Nanobody variants against a bacterial exonuclease domain-containing protein

Our target is a bacterial exonuclease domain-containing protein, or possibly one domain of it: MLWPSPPWDEVVYWALDLETGGLDPRRDPIVAVGMVPLREGTVRLGESYQSLVRADGARAISAASVTAHQLVPGEVREAPPLEEVLGEIDRRLGDGVLLVHQAAIDVRFLRRAHRETGLRWPSPAVVDTVDLIVKAARKARFIDPAAQEHEPDLNLWAARARYGLPAYGAHDALTDAIATAELFLVLRRELGARTLRDLR

Our starting nanobody, numbered sequentially along its chain, is: EVQLVESGGGLVQPGRSLTLSCAASGFILSRGGGGWYRQAPGKQRELVAAIAGSNTNYADSVKGRFTISRDNAKNSIYLQMNSLRPEDTALYYCAAGKIRSESDLYWGQGTQVTVSS

Predicted complex (target, then binder):
């Protein structure tokens, strides 16, 4: 006998997206974060959080210049330091579930960032919408083997389009976190997932 | 520091009822799960009942007789034990765990329930 898994809509999820100075979590800085919670199965836009992250040193300045056609160096230099932003992330996350698109990337950046600032990584439960896309595609092929012959496109915006979700014009960290939360709700329904265990 | 304090154990006759209570401090039960375990002498500790959100689970030996519940305002879980039998005699432990980790449980000290004529 095992402990029950809670109903999916009785769990708090924090959808999170990072903007980074590159794709290498070992080297590239976090430059922005966006977060939005889902409570009782609904996205709570009024509880969202977003912040730039201070870029220090020559590497951080160079990375911000490369990745941020829309960022000015003064805004990055005057942003809160990384440890302050991580504190805000961890405080909001609390005992909630981290909801990300492609968890291997975001989680690696966050774990490194906690190590570098001396903060303890909270080791949250993680739900990854990429895994849910794959599960939904497998379920669809089982029910109707003729419906899909290819691996599904795992890109956030392609997946959203596949399910009829609207495109957004601006793709900043908070907008991407909201987009992830919306995709999660669609995938939860497509999977018929009833509990947190069904989503992990 | 997490503390779980059980109460409500005792000696009762077969067929009677008891309510066990577990008050938590340093841990918010509504953000995690709770459970009751029991251990009879010479036996392994076994899960009796657990709750996570509104979902519950029970050992077959107690199903229909025992009910787990939670009071979020008091940060407490309860075990209502009806139609008690001598085989329910055991040390009953409260356990609590975070949703993100079912393997890292906090434990109370235990409360004895003895069902005897």
């Amino acid at each position: 006998m095992l402990w029950p898994s809670p109903p999916w809509d009785e769990v708090v999820y924090w959808a999170l997206d990072l903007e980074t100075g590159g794709l290498d979590p070992r080297r590239d800085p976090i430059v922005a974060v966006g977060m939005v919670p889902l409570r009782e199965g609904t996205v709570r836009l009024g509880e969202s959080y977003q912040s730039l992250v201070r870029a220090d040193g020559a590497r951080a300045i160079s990375a911000a210049s490369v990745t941020a056609h829309q960022l000015v160096p003064g805004e990055v230099r005057e942003a809160p330091p990384l440890e302050e932003v991580l504190g805000e992330i961890d405080r909001r996350l609390g005992d909630g579930v981290l909801l990300v698109h492609q968890a291997a990337i975001d989680v690696r950046f966050l774990r490194r960032a906690h190590r570098e600032t001396g903060l303890r990584w909270p080791s949250p439960a993680v739900v990854d919408t990429v895994d849910l896309i794959v599960k939904a595609a497998r379920k669809a092929r089982f029910i109707d083997p003729a419906a899909q012959e290819h691996e599904p496109d795992l890109n956030l915006w392609a997946a959203r389009a596949r399910y009829g979700l609207p495109a957004y014009g601006a793709h900043d960290a908070l907008t991407d976190a909201i987009a992830t939360a919306e995709l999660f709700l669609v995938l939860r329904r497509e999977l018929g997932a009833r509990t947190l265990r069904d989503l992990r | 520091e997490v503390q779980l304090v059980e109460s409500g154990g005792g000696l009762v006759q077969p067929g009677r009822s008891l309510t066990l209570s577990c008050a938590a401090s340093g841990f918010i039960l509504s953000r995690g799960g709770g459970g009751w375990y029991r251990q009879a002498p010479g036996k392994q500790r076994e899960l009796v009942a657990a709750i996570a959100g509104s979902n519950t689970n029970y050992a077959d030996s107690v199903k229909g007789r025992f009910t787990i519940s939670r009071d979020n305002a008091k940060n407490s879980i309860y075990l209502q034990m009806n139609s008690l039998r001598p085989e329910d005699t055991a040390l009953y432990y409260c356990a609590a765990g975070k949703i993100r980790s079912e393997s890292d449980l906090y434990w109370g000290q235990g409360t004895q329930v003895t069902v005897s004529s």

Every structure and outcome here is computed by prediction, and none has been measured.

1. We begin with G34D, N55Y and E102R in the nanobody, which come out far behind the start in the prediction. Originally, N55 in CDR2 hydrogen-bonds to the backbone of target S5 and rests against target P7. Binder G34 grazes target W3, and binder E102 has no steady partner. Tyrosine may be too long to keep asparagine's hydrogen bond, but the variant cannot be placed reliably on the target. The start remains our working design, the best so far, on which each variant is built.

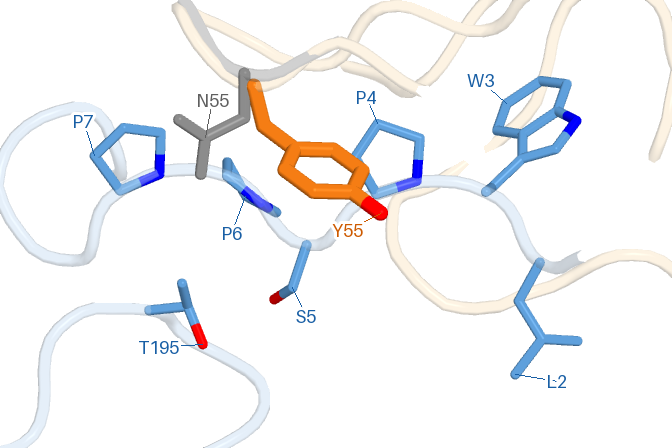
N55Y overlaid on the earlier pose near target S5, P6 and P7, with the old side chain gray, the new one orange and the target blue. These views use one predicted model apiece and draw its polar contacts as dashes; some don't hold up in repeat predictions, and the text doesn't count them.

2. A52I with L105Y is predicted to destabilize the complex severely. In the working design, A52 in CDR2 lies against target P4 and P6, and L105 in CDR3 against target W3. Both replacements are larger and might crowd those rings, although without a dependable pose we cannot tell which matters.

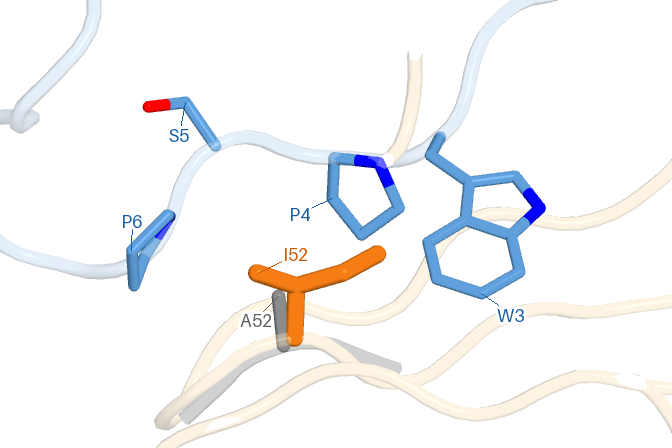
A52I laid onto the earlier pose, beside target W3, P4 and P6.

3. Next come N55L and G97W, which are expected to hurt badly. Leucine lacks the amide with which binder N55 bonds to the target's S5 backbone. In CDR3, tryptophan puts a large ring where glycine only brushes target W3. Either could explain why no convincing complex emerges.

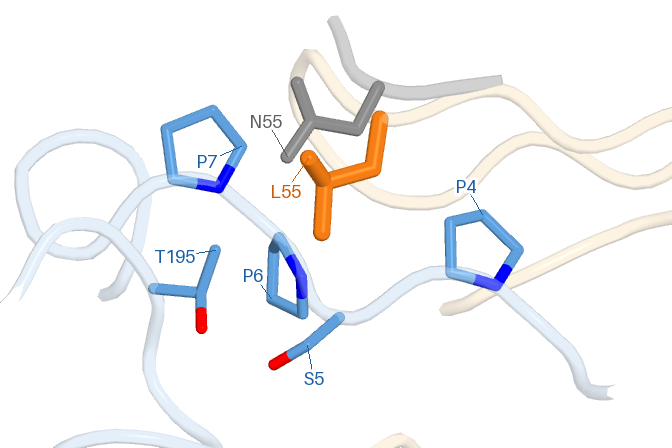
N55L superimposed on the earlier pose, with target S5, P6 and P7.

4. For G53S and S54K, the predicted effect is strongly negative. Within CDR2, G53 skims target P6, P7 and E10, while S54 hydrogen-bonds to E10 through both backbone and side chain. Lysine beside glutamate sounds attractive, yet the binding mode becomes uncertain. Perhaps serine's short reach matters more than an opposite charge.

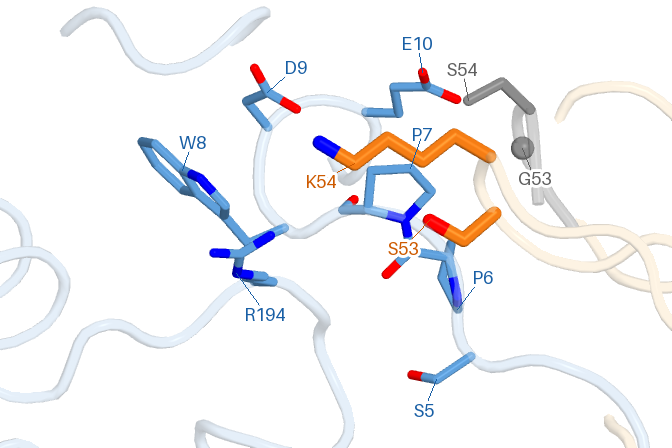
G53S and S54K on the earlier pose, near target P6, P7 and E10.

5. Pairing S54K with A95V gives a variant far inferior by the score. Binder A95, at the base of CDR3, has only marginal contact with target W3, and the new side chains cannot be located with confidence. Since this variant and the previous one share S54K, suspicion falls on losing the serine's bond to target E10, though neither isolates it.

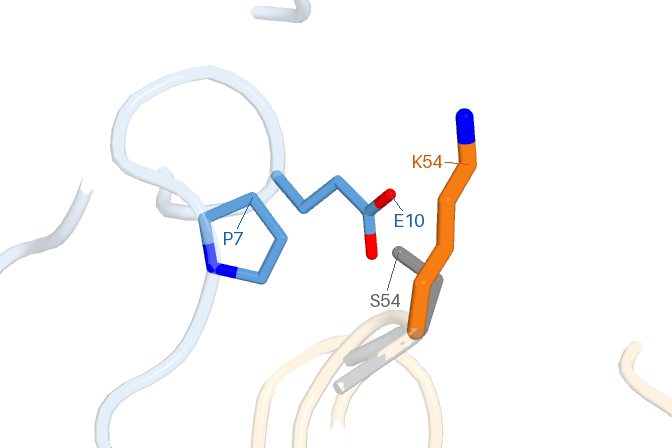
S54K with target P7 and E10.

6. Now take N55Y, R100M and L105F, which fall well behind in the prediction. They replace the binder's hydrogen-bonding partner for target S5, along with the CDR3 side chains that lean on target A125 and W3. Methionine and phenylalanine could in principle still pack, so the missing amide is a plausible cause, but we have no trustworthy pose to check.

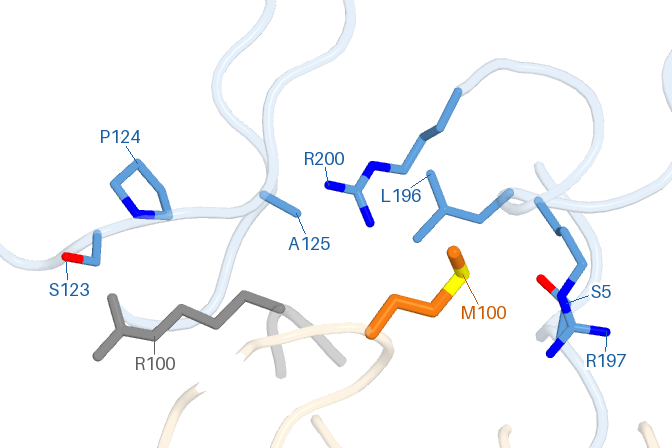
R100M overlaid on the earlier pose, near target P124, A125 and L196.

7. S54R and N55L together are predicted to destabilize the complex greatly. The original CDR2 neighbours use short polar side chains to hold target E10 and the S5 backbone. Arginine is much longer than serine, and leucine's side chain cannot hydrogen-bond. The nanobody finds no clear placement, suggesting that this polar pair helps position the loop.

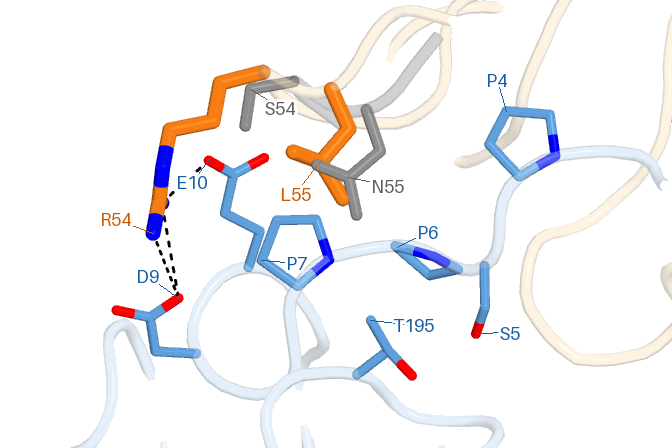
S54R and N55L with target S5, P7 and E10.

8. The combination of N57F, G97W and R100V is expected to hurt a great deal. Binder N57 in CDR2 sits against target M1 and P4 and hydrogen-bonds to the L2 backbone, a bond phenylalanine cannot supply. The other substitutions add bulk near target W3 and shorten the side chain facing target A125. With the new geometry uncertain, we cannot divide the blame.

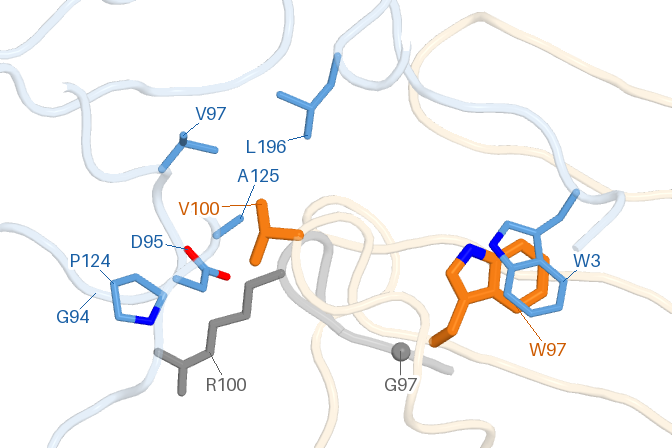
R100V and G97W with target W3, A125 and L196.

9. I51P with R100N is much inferior by the score. Binder I51 hardly reaches target P4, so lost contact there explains little, but proline could distort the strand leading into the CDR2 loop. Asparagine may also give up the packing of binder R100 against target A125. No reliable arrangement is available to test either idea.

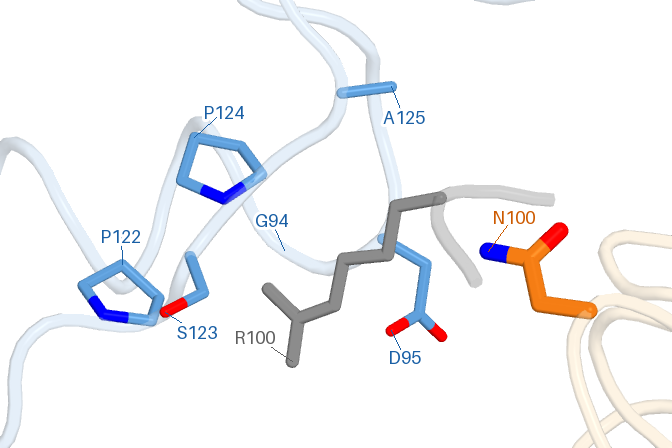
R100N laid onto the earlier pose, near target D95, P124 and A125.

10. With G34M, A50W and R100M, the predicted effect is large and negative. Binder A50 in CDR2 fits against target W3 and P4, with binder G34 at the edge of W3 and R100 on target A125. Enlarging both small residues may fill the space that the target's tryptophan needs, although the resulting pose is too uncertain to show it. We are still working from the start.

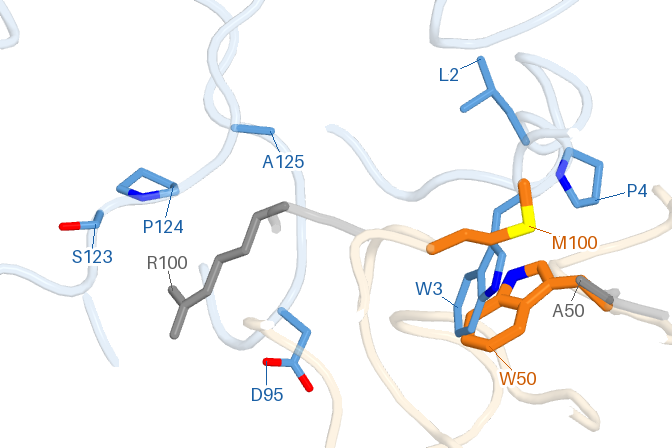
R100M and A50W on the earlier pose, with target W3, P4 and A125.

11. R100V and E102P, both in CDR3, come out ahead in the prediction. Valine keeps arginine's contact with target A125 and adds target L196. Proline settles against target W3, whereas glutamate had no consistent contact. Both therefore put nonpolar surface against nonpolar target side chains, and either could account for the gain. This variant becomes the working design.

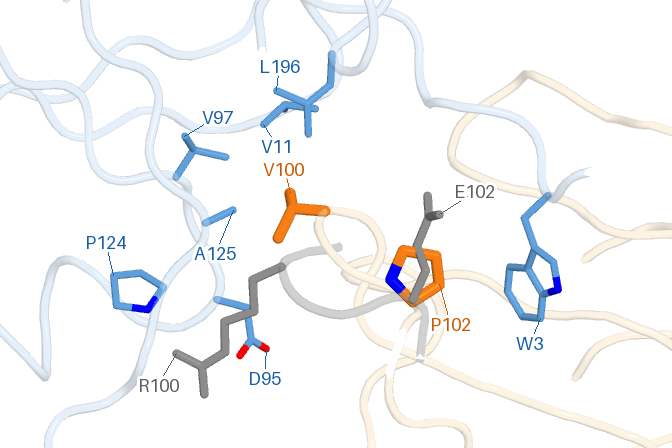
R100V and E102P with target W3, A125 and L196.

12. On that background, A52V and P102L are predicted to stabilize the complex. Binder V52 retains alanine's contacts with target P4 and P6 and also reaches W3. Leucine, like the proline it replaces, lies against target W3, while binder V100 loses target L196. Fuller hydrophobic packing around the tryptophan may outweigh that loss. Notice that the earlier A52I was slightly bulkier and came with L105Y, so it never ruled out growth here. We carry both substitutions forward.

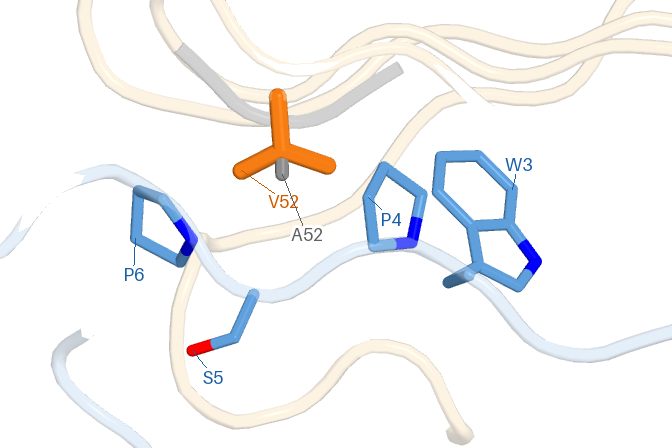
A52V beside target W3, P4 and P6.

13. A50F and N57W land far behind the working design in the prediction. Binder A50 already touches target W3 with just a methyl group, so a phenyl ring may not fit. Tryptophan removes the amide with which binder N57 holds the target's L2 backbone, between M1 and P4. No credible docking remains, consistent with crowding, a lost bond or both.

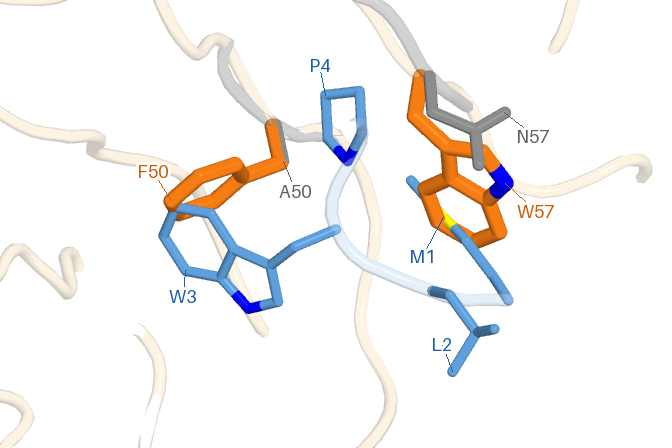
N57W and A50F overlaid on the earlier pose, along target M1 to P4.

14. A50I, S54R and L102Y are expected to hurt severely. Binder A50 and L102 both contact target W3, and each is enlarged, while the serine that bonds to target E10 is replaced. We get no dependable view of the new contacts, but the result echoes the other variants that enlarge position 50 or put a long basic residue at 54.

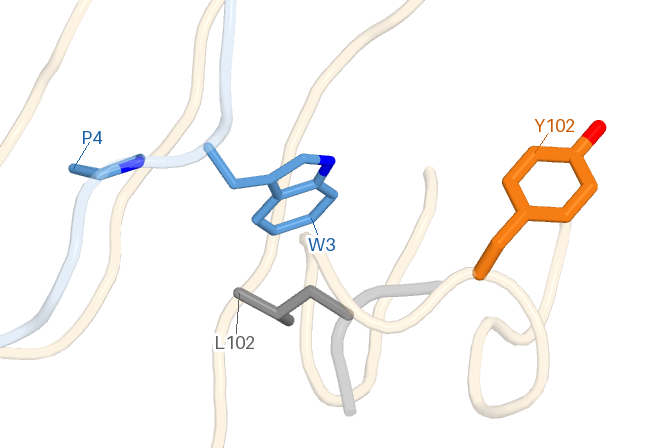
L102Y superimposed on the earlier pose, beside target W3 and P4.

15. The variant carrying G33E and Y58H is far inferior by the score. G33 in CDR1 only grazes target W3, and Y58 in CDR2 scarcely meets target M1, so the old contacts do not explain why the pose becomes uncertain. A charge beside the tryptophan, or the loss of glycine's backbone freedom, might be responsible.

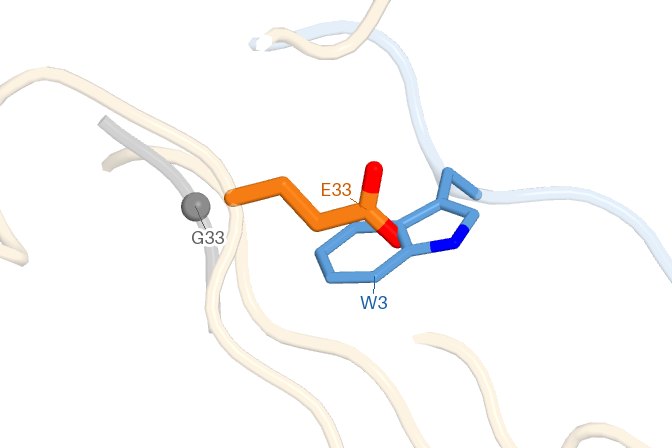
G33E laid onto the earlier pose, next to target W3.

16. For G53L, A59L and V100R, the predicted effect is positive. Where glycine just brushed target E10, binder L53 now nestles against P6, E10 and V11. Binder L59 turns a glancing contact with target M1 into real packing. The restored R100 covers target P124 as well as A125, so valine is evidently not required. Longer side chains seem to reach surface that was left uncovered, though we cannot credit any one alone. All three enter the working design.

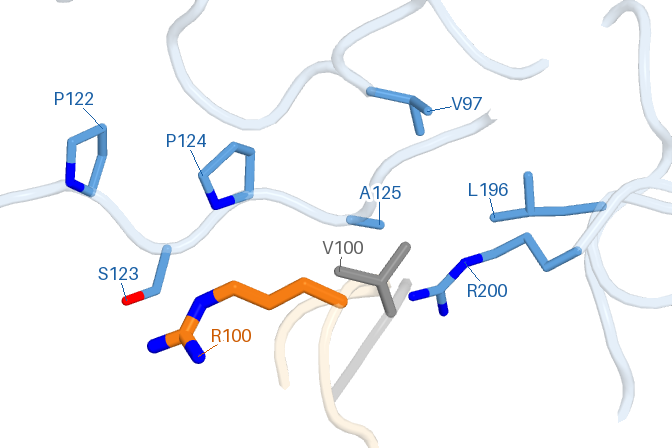
V100R with target P124, A125 and L196.

17. V52A and L53G, which restore two starting residues, are predicted to destabilize the complex sharply. Alanine keeps target P4 and P6 but loses W3. Glycine merely skims target P6, P7 and E10, and no longer reaches V11. Binder A50 picks up contact with target P4, apparently too little to compensate. This supports the value of V52 and L53 as a hydrophobic pair, and we keep them.

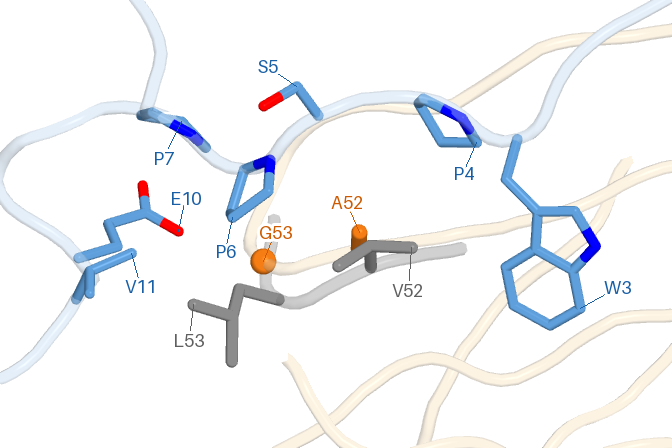
V52A and L53G with target W3, P6, E10 and V11.

18. L29F, G33V and T56P come out far behind in the prediction. Binder V33 packs against target W3, which glycine hardly touched. Position 29 has no steady contact before or after, and position 56 stays at the fringe of target P4. Elsewhere, however, binder V52 loses target W3, binder L53 loses target V11, and the salt bridge from binder K98 to target D95 disappears. The substitutions may shift the loops, gaining a local contact at the expense of established ones.

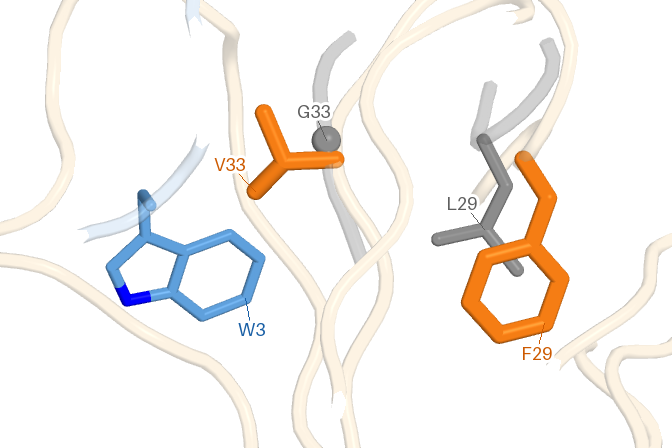
G33V and L29F with target W3.

The best design overall is variant 16, which is far ahead of the start in the prediction and differs from it by A52V, G53L, A59L and E102L: EVQLVESGGGLVQPGRSLTLSCAASGFILSRGGGGWYRQAPGKQRELVAAIVLSNTNYLDSVKGRFTISRDNAKNSIYLQMNSLRPEDTALYYCAAGKIRSLSDLYWGQGTQVTVSS

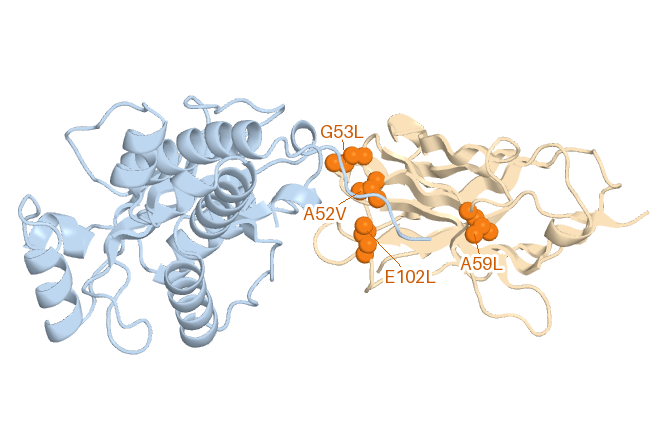
The whole final complex, with the target pale blue, the binder pale orange and the side chains that differ from the start as orange spheres.

So what does this target want? The predictions favor a binder that wraps its N-terminal stretch in mostly aliphatic side chains. Target W3 is the centre, surrounded by binder A50, V52, L102 and L105 and by framework L47 and Y37, the last also hydrogen-bonding to it. Binder L47 and L59 cover target M1, while binder V52, L53 and I99 meet target P6, with L53 extending to target E10 and V11.

Alongside that packing, they favor short polar residues in CDR2: S54 for target E10, N55 for the target's S5 backbone and N57 for its L2 backbone. In CDR3, K98 supplies a positive charge for target D95, and position 100 can pack against target A125 as either arginine or valine.

They disfavor variants with long basic residues at binder position 54, leucine or tyrosine at 55, aromatics at 57, or bulky groups at 50. The same goes for replacing the binder's glycines at 33, 34 and 97, or introducing proline at 51 or 56. Each of those substitutions comes with others, so the individual warnings are inferences. Overall, the predictions favor keeping the hydrogen bonds, leaving room for target W3, and adding moderate hydrophobic bulk where the target surface is just out of reach.